# Nanobody variants against a Streptomyces cellulose binding domain-containing protein

Target sequence: TPTPTPTDGACTASYRTVSSWQGGYQAEVTVKNTGSAALTGWSVDWDLGGATIASLWNGTLTTAQGRATVRNAAFNGSLSPGATVSFGFTANGTAGTPAPHCAAG

Starting nanobody, numbered sequentially rather than by an antibody scheme: QVQLQESGGGLVQAGGSLRLSCAASGSSISGYPVGWYRQAPGKQREFVAISAYGERPYAGSVKGRFTISRDNAKNTVYLQMNSLEPEDTAVYYCNVDLYYRGYWGQGTQVTVSA

A model of the two together, with the target as the first chain:
Amino acid sequence: TPTPTPTDGACTASYRTVSSWQGGYQAEVTVKNTGSAALTGWSVDWDLGGATIASLWNGTLTTAQGRATVRNAAFNGSLSPGATVSFGFTANGTAGTPAPHCAAG
Amino acid sequence: QVQLQESGGGLVQAGGSLRLSCAASGSSISGYPVGWYRQAPGKQREFVAISAYGERPYAGSVKGRFTISRDNAKNTVYLQMNSLEPEDTAVYYCNVDLYYRGYWGQGTQVTVSA
């Protein structure tokens, strides 16, 4: 079975900054199914740290109260155990290292 | 390591068109996110368009006027810029997200005269 960090749900998310510049950045988030059953959907949320997302792909974005929530797109919500899927975005603001939270379903 | 070279910039009158090219060497960019950004004098670099995993998001200020496309056989991404305005004057850069890293080109100057 997957052996993630102490956070244990059916999935994890990892966040990396692809490139940064003054006033903006590009990031990628990778979702991994850490459970033993296939996922039929996933969502990831994280604190934007004052940034505003300018563009996002491979997911459906909702923002509220300084947090981003990204849900799987129609084509990438099914995820076998151990498999990964990624989405990406550009944002206005200063790049950070948020701790994303992944939820199945 | 991948290297990116932008070309196709130049001086054009308002209302005109240019096609920028971002040619990659050292690695294939097929299937990886490649985007266009621009930086006008005295301003911060800003997002223009990206081709990522079958999607092609654009900044609001360029929607309907600019089109991003790829030619995987030539390992090249293009930005077709139509109906150019003086506000589009900037150095245009491409960026690829490859092997978990972002790589930048050196930029190509676009100048739009009134």

All structures and binding outcomes here are computed predictions, not measurements.

## 1. Glu55Ser/Pro57Ile

Problem: In the binder's CDR2, Glu55 and Pro57 both rest against target Trp57, and Glu55 hydrogen-bonds to the backbone of target Asn58. What happens with serine and isoleucine there?

Solution: The pair is predicted to impair binding, so the starting design remains the incumbent, the best so far. The variant cannot be placed reliably, leaving the cause open.

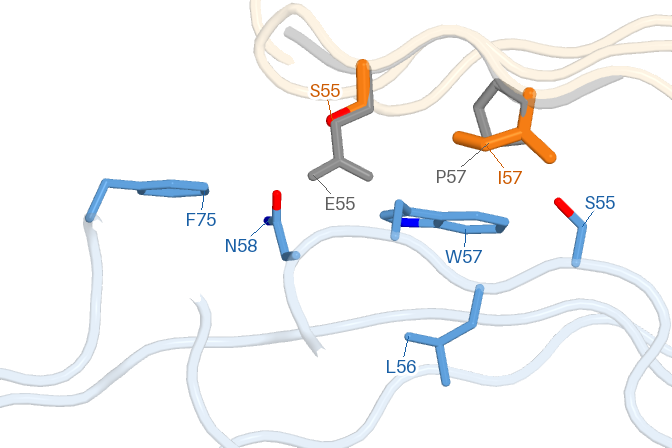
Glu55Ser/Pro57Ile overlaid on the incumbent's pose near target Trp57 and Asn58, with old side chains gray, new ones orange and target residues blue. The close-ups each come from a single predicted structure, whose polar contacts are dashed; some don't hold up in repeat predictions, and the text doesn't count them.

## 2. Gly102Tyr

Problem: CDR3's Gly102 forms a backbone-to-backbone hydrogen bond with Val18, in a target strand. How does tyrosine fare here?

Solution: It is predicted to impair binding severely and is dropped. No dependable pose emerges, but such close backbone pairing may leave no room for a ring.

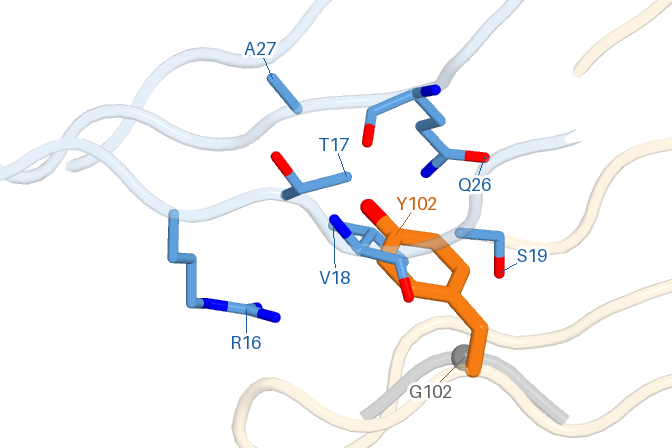
Gly102Tyr overlaid on the incumbent's pose near target Val18 and Ser19.

## 3. Glu55Pro/Pro57Val

Problem: Binder Glu55 and Pro57 lie against target Trp57, with Glu55 also bonded to target Asn58. What do proline and valine do in their place?

Solution: Together they are predicted to improve binding greatly, and this variant becomes the incumbent. Pro55 meets target Phe75, Val57 keeps the Trp57 contact, and the backbone of binder Gly54 now hydrogen-bonds to Asn58. Binder Tyr53 loses its hydrogen bond to target Glu28. Compact nonpolar side chains plausibly suit these two aromatic residues, though neither change can take the credit alone.

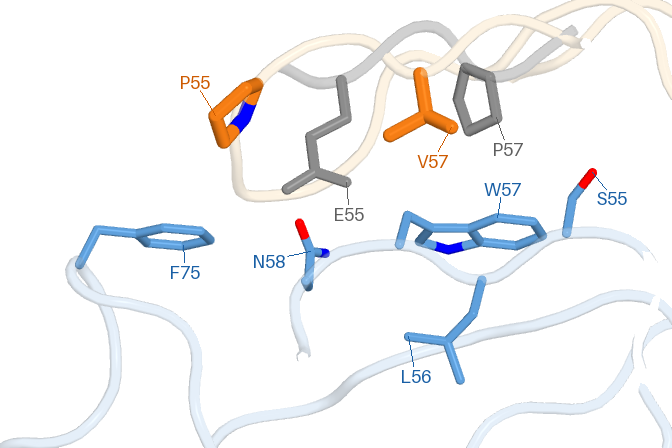
Glu55Pro/Pro57Val near target Trp57, Asn58 and Phe75.

## 4. Ile50Leu/Tyr100Ile

Problem: CDR2's Ile50 contacts target Trp57, while CDR3's Tyr100 lies along target Arg16 and bonds to it through its backbone. What follows from leucine at 50 and isoleucine at 100?

Solution: A large predicted impairment of binding rules the pair out. The pose is uncertain, and either change could be responsible.

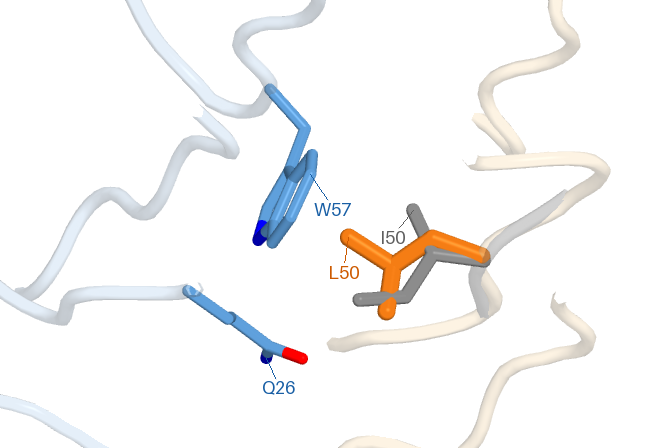
Ile50Leu overlaid on the incumbent's pose near target Gln26 and Trp57.

## 5. Tyr53Met/Tyr100Trp

Problem: In the incumbent, CDR2's Tyr53 sits against target Ser86, and Tyr100 against target Arg16. How do methionine and tryptophan compare?

Solution: This variant is predicted to impair binding sharply and is set aside. It has no trustworthy pose. Keeping an aromatic ring at 100 is not enough in this pairing, although Met53 may be at fault.

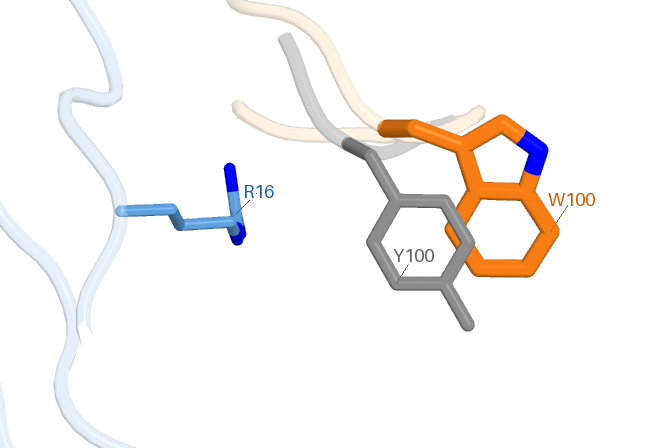
Tyr100Trp overlaid on the incumbent's pose beside target Arg16.

## 6. Tyr100Leu

Problem: Binder Tyr100 both leans on target Arg16 and hydrogen-bonds to it by its backbone. What does leucine alone do?

Solution: Leucine is predicted to impair binding greatly, so tyrosine stays. The new contacts are unresolved. Since leucine could make the same backbone bond, the ring probably matters, perhaps as a flat face for arginine's charged group.

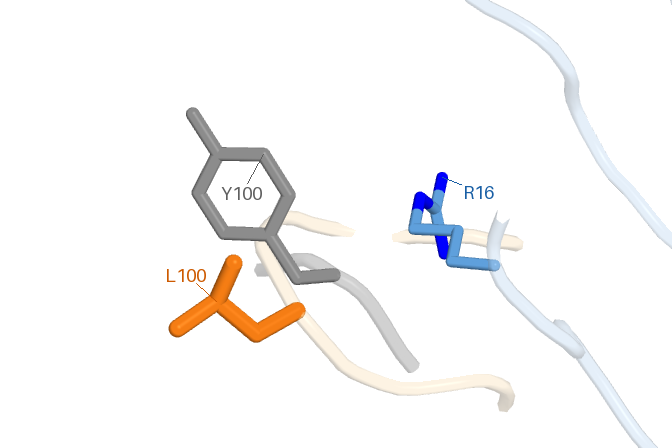
Tyr100Leu overlaid on the incumbent's pose beside target Arg16.

## 7. Tyr53Asn

Problem: Binder Tyr53 touches target Ser86. What is the effect of the smaller, polar asparagine?

Solution: The change is discarded, as it is predicted to impair binding severely. No firm pose is found, but the position may need more nonpolar surface than an amide offers.

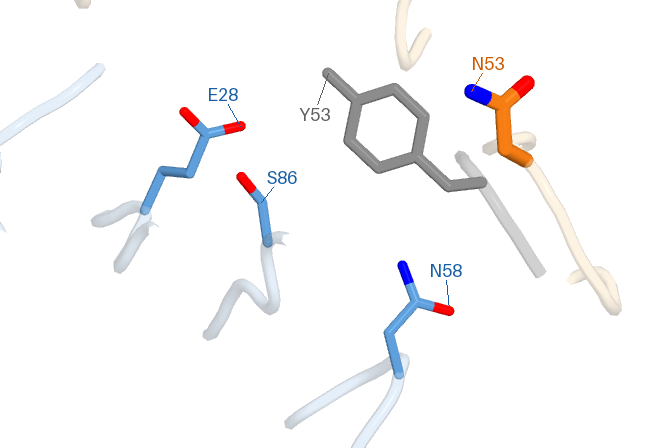
Tyr53Asn overlaid on the incumbent's pose near target Glu28, Asn58 and Ser86.

## 8. Ile50Leu/Gly102Arg

Problem: Binder Ile50 rests on target Trp57, and Gly102 pairs with the backbone of target Val18. How do leucine and arginine fare at these sites?

Solution: They are predicted to impair binding heavily, and the incumbent stands. The variant's placement is unclear. Crowding at 102 would fit the result with Gly102Tyr, but Leu50 may contribute.

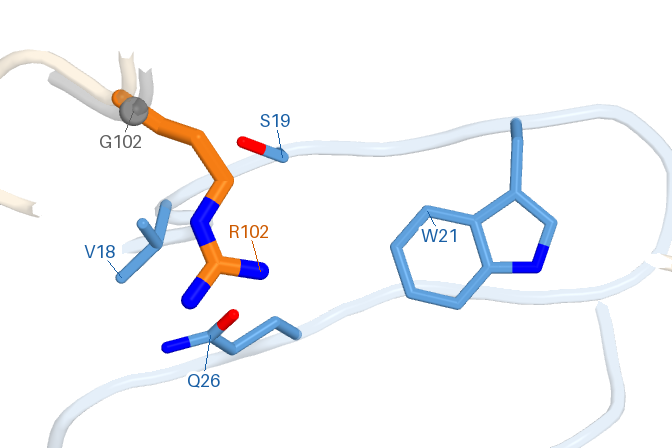
Gly102Arg overlaid on the incumbent's pose near target Val18, Ser19 and Trp21.

## 9. Asp97Asn

Problem: CDR3's Asp97 forms a salt bridge with target Arg16 and touches Val18, but also lies near the target's like-charged Glu28. What does removing its charge do?

Solution: Neutralizing it is predicted to impair binding greatly, so aspartate is kept. There is no reliable pose to inspect. Because asparagine is nearly the same size, the salt bridge probably outweighs any repulsion from Glu28.

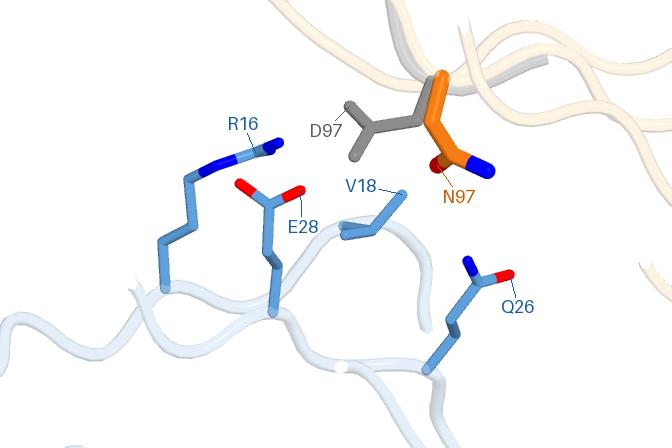
Asp97Asn overlaid on the incumbent's pose near target Arg16, Val18 and Glu28.

## 10. Tyr53Ile

Problem: Binder Tyr53 still lies against target Ser86. How does the branched, nonpolar isoleucine compare?

Solution: Isoleucine is predicted to improve binding and is carried forward in the new incumbent. It only grazes target Asn58 and Phe75, and binder Gln44 loses a contact with target Gly23. These contacts do not explain the gain. A compact nonpolar residue may suit the loop better than tyrosine or asparagine.

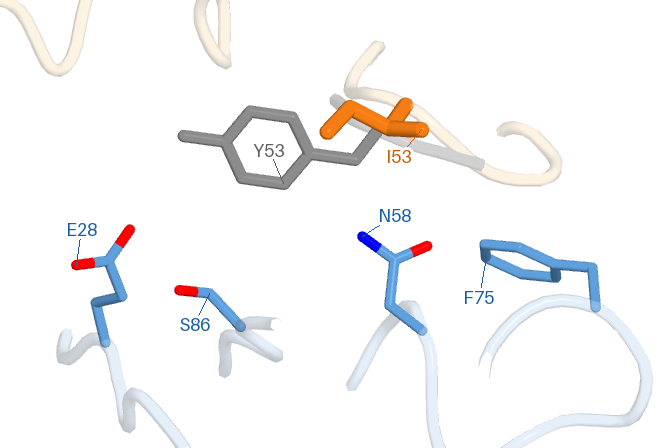
Tyr53Ile near target Asn58, Phe75 and Ser86.

## 11. Tyr100Leu

Problem: With Ile53 in place, binder Tyr100 retains its contact and backbone bond with target Arg16. What does leucine do in this setting?

Solution: Once again it is predicted to impair binding severely and is rejected. The pose is undetermined, but the repeat supports a role for the ring against arginine.

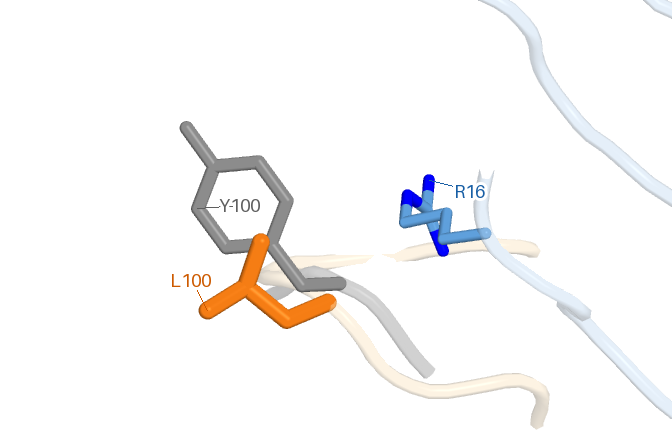
Tyr100Leu overlaid on the incumbent's pose beside target Arg16.

## 12. Pro55Ser

Problem: Binder Pro55 nestles against target Phe75. What happens when it becomes serine?

Solution: Serine is predicted to impair binding markedly, so proline stays. Ser55 hydrogen-bonds to target Asn58, and binder Ala52 gains contact with target Trp57, but the Phe75 contact is gone. Proline's nonpolar ring, or the stiffness it gives the loop, seems worth more than those additions.

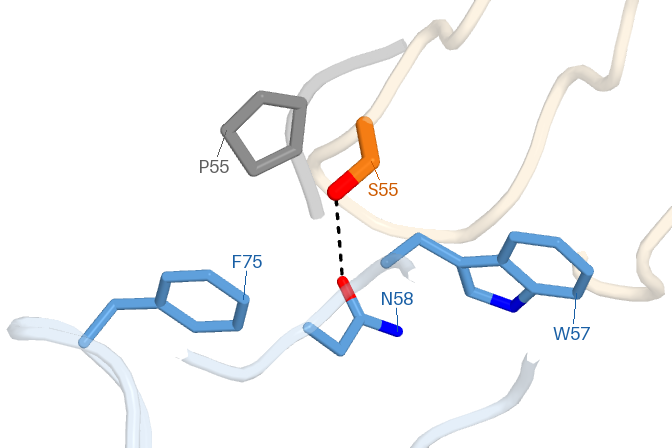
Pro55Ser near target Trp57, Asn58 and Phe75.

## 13. Pro55Thr/Tyr100Glu

Problem: Binder Pro55 contacts target Phe75, and Tyr100 contacts target Arg16. What comes of threonine at 55 and an acidic glutamate at 100?

Solution: The combination is predicted to impair binding greatly and goes no further. Its modelled pose is too doubtful to show a salt bridge. Both changes remove rings that seem useful, so the blame cannot be divided.

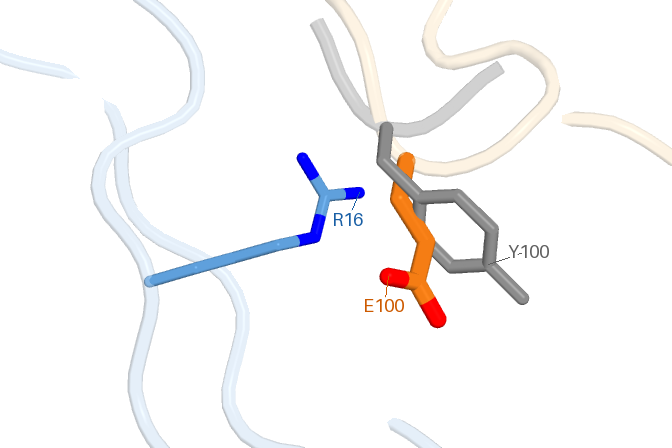
Tyr100Glu beside target Arg16.

## 14. Val57Pro/Arg101Lys

Problem: Binder Val57 touches target Trp57, while CDR3's Arg101 only brushes target Arg16 and Val18. What if proline returns at 57 and lysine replaces the arginine?

Solution: The incumbent holds, since the pair is predicted to impair binding sharply. The contacts are uncertain. Valine may fit Trp57 better than proline, but an effect of Lys101 cannot be excluded.

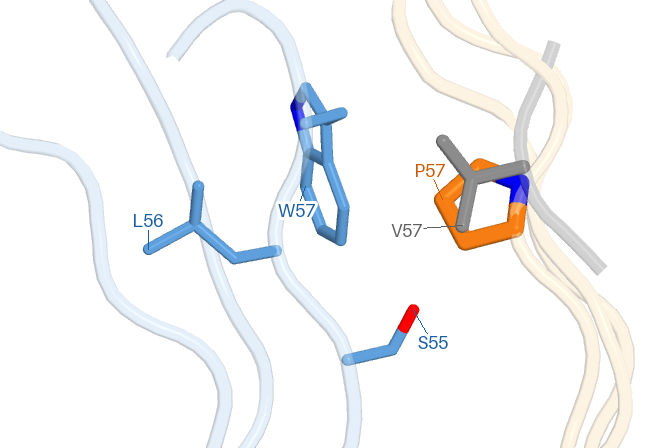
Val57Pro near target Ser55, Leu56 and Trp57.

## 15. Val57Phe

Problem: Binder Val57 sets a small branched side chain against target Trp57. How does an aromatic ring do there?

Solution: Phenylalanine is predicted to impair binding severely, and valine is retained. No convincing pose results. Aromatic rings can stack, but this one may be too large for the space.

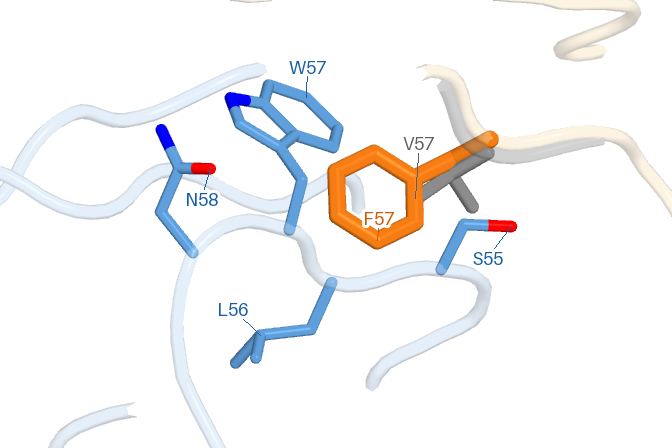
Val57Phe overlaid on the incumbent's pose near target Trp57 and Asn58.

## 16. Ile50Leu/Asn95Val

Problem: Binder Ile50 contacts target Trp57, and CDR3's Asn95 hydrogen-bonds to target Ser19. What do leucine and valine do here?

Solution: They are predicted to impair binding greatly and are not kept. The pose is unreliable, though valine's side chain cannot supply the bond to Ser19. Leu50 appears only in unfavorable pairs, so its own effect is unknown.

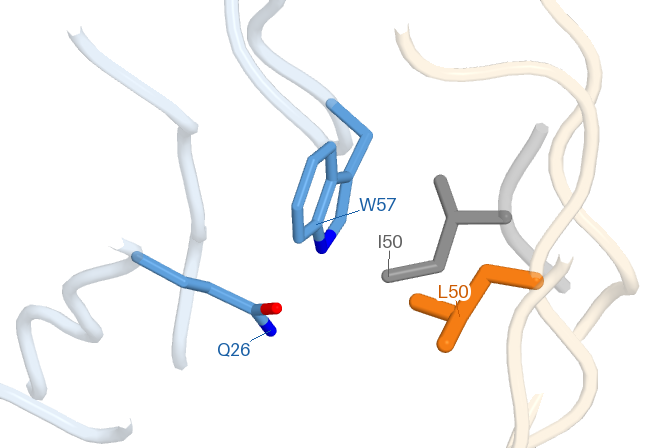
Ile50Leu near target Gln26 and Trp57.

## What this target wants

The best design carries Tyr53Ile/Glu55Pro/Pro57Val. It is predicted to bind far better than the start, with moderate confidence in the modelled interface.

Final sequence: QVQLQESGGGLVQAGGSLRLSCAASGSSISGYPVGWYRQAPGKQREFVAISAIGPRVYAGSVKGRFTISRDNAKNTVYLQMNSLEPEDTAVYYCNVDLYYRGYWGQGTQVTVSA

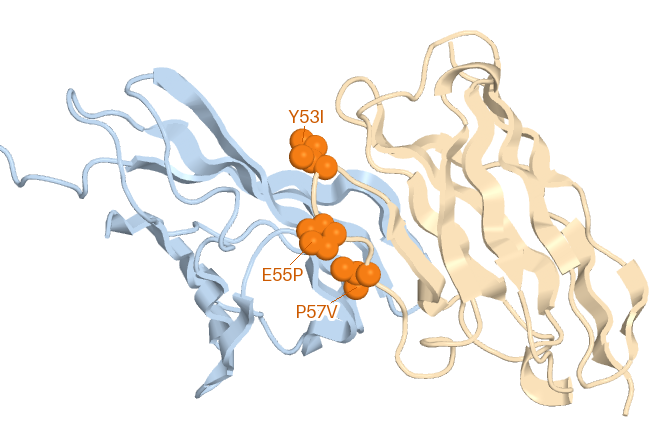
The final complex, with the target pale blue, the binder pale orange and the changed side chains as orange spheres.

In CDR2, the predictions favor compact nonpolar side chains: Ile50 and Val57 against target Trp57, Pro55 against target Phe75, and isoleucine at 53. Binder Gly54 adds a backbone bond to target Asn58.

In CDR3, they favor keeping Asp97's negative charge and Tyr100's ring at target Arg16, and the tiny Gly102 where the backbone pairs with target Val18. Asn95 supplies a polar partner for target Ser19.

The binder's framework also carries the interface, although no variant tests it. Tyr37, Arg45 and Trp104 gather around target Trp21, Tyr37 bonds to target Gln26, and Phe47 contacts target Ser55 and Thr90.

The predictions argue against bulk at binder positions 57 and 102, small polar residues at 53 and 55, and loss of the charge at 97 or the ring at 100.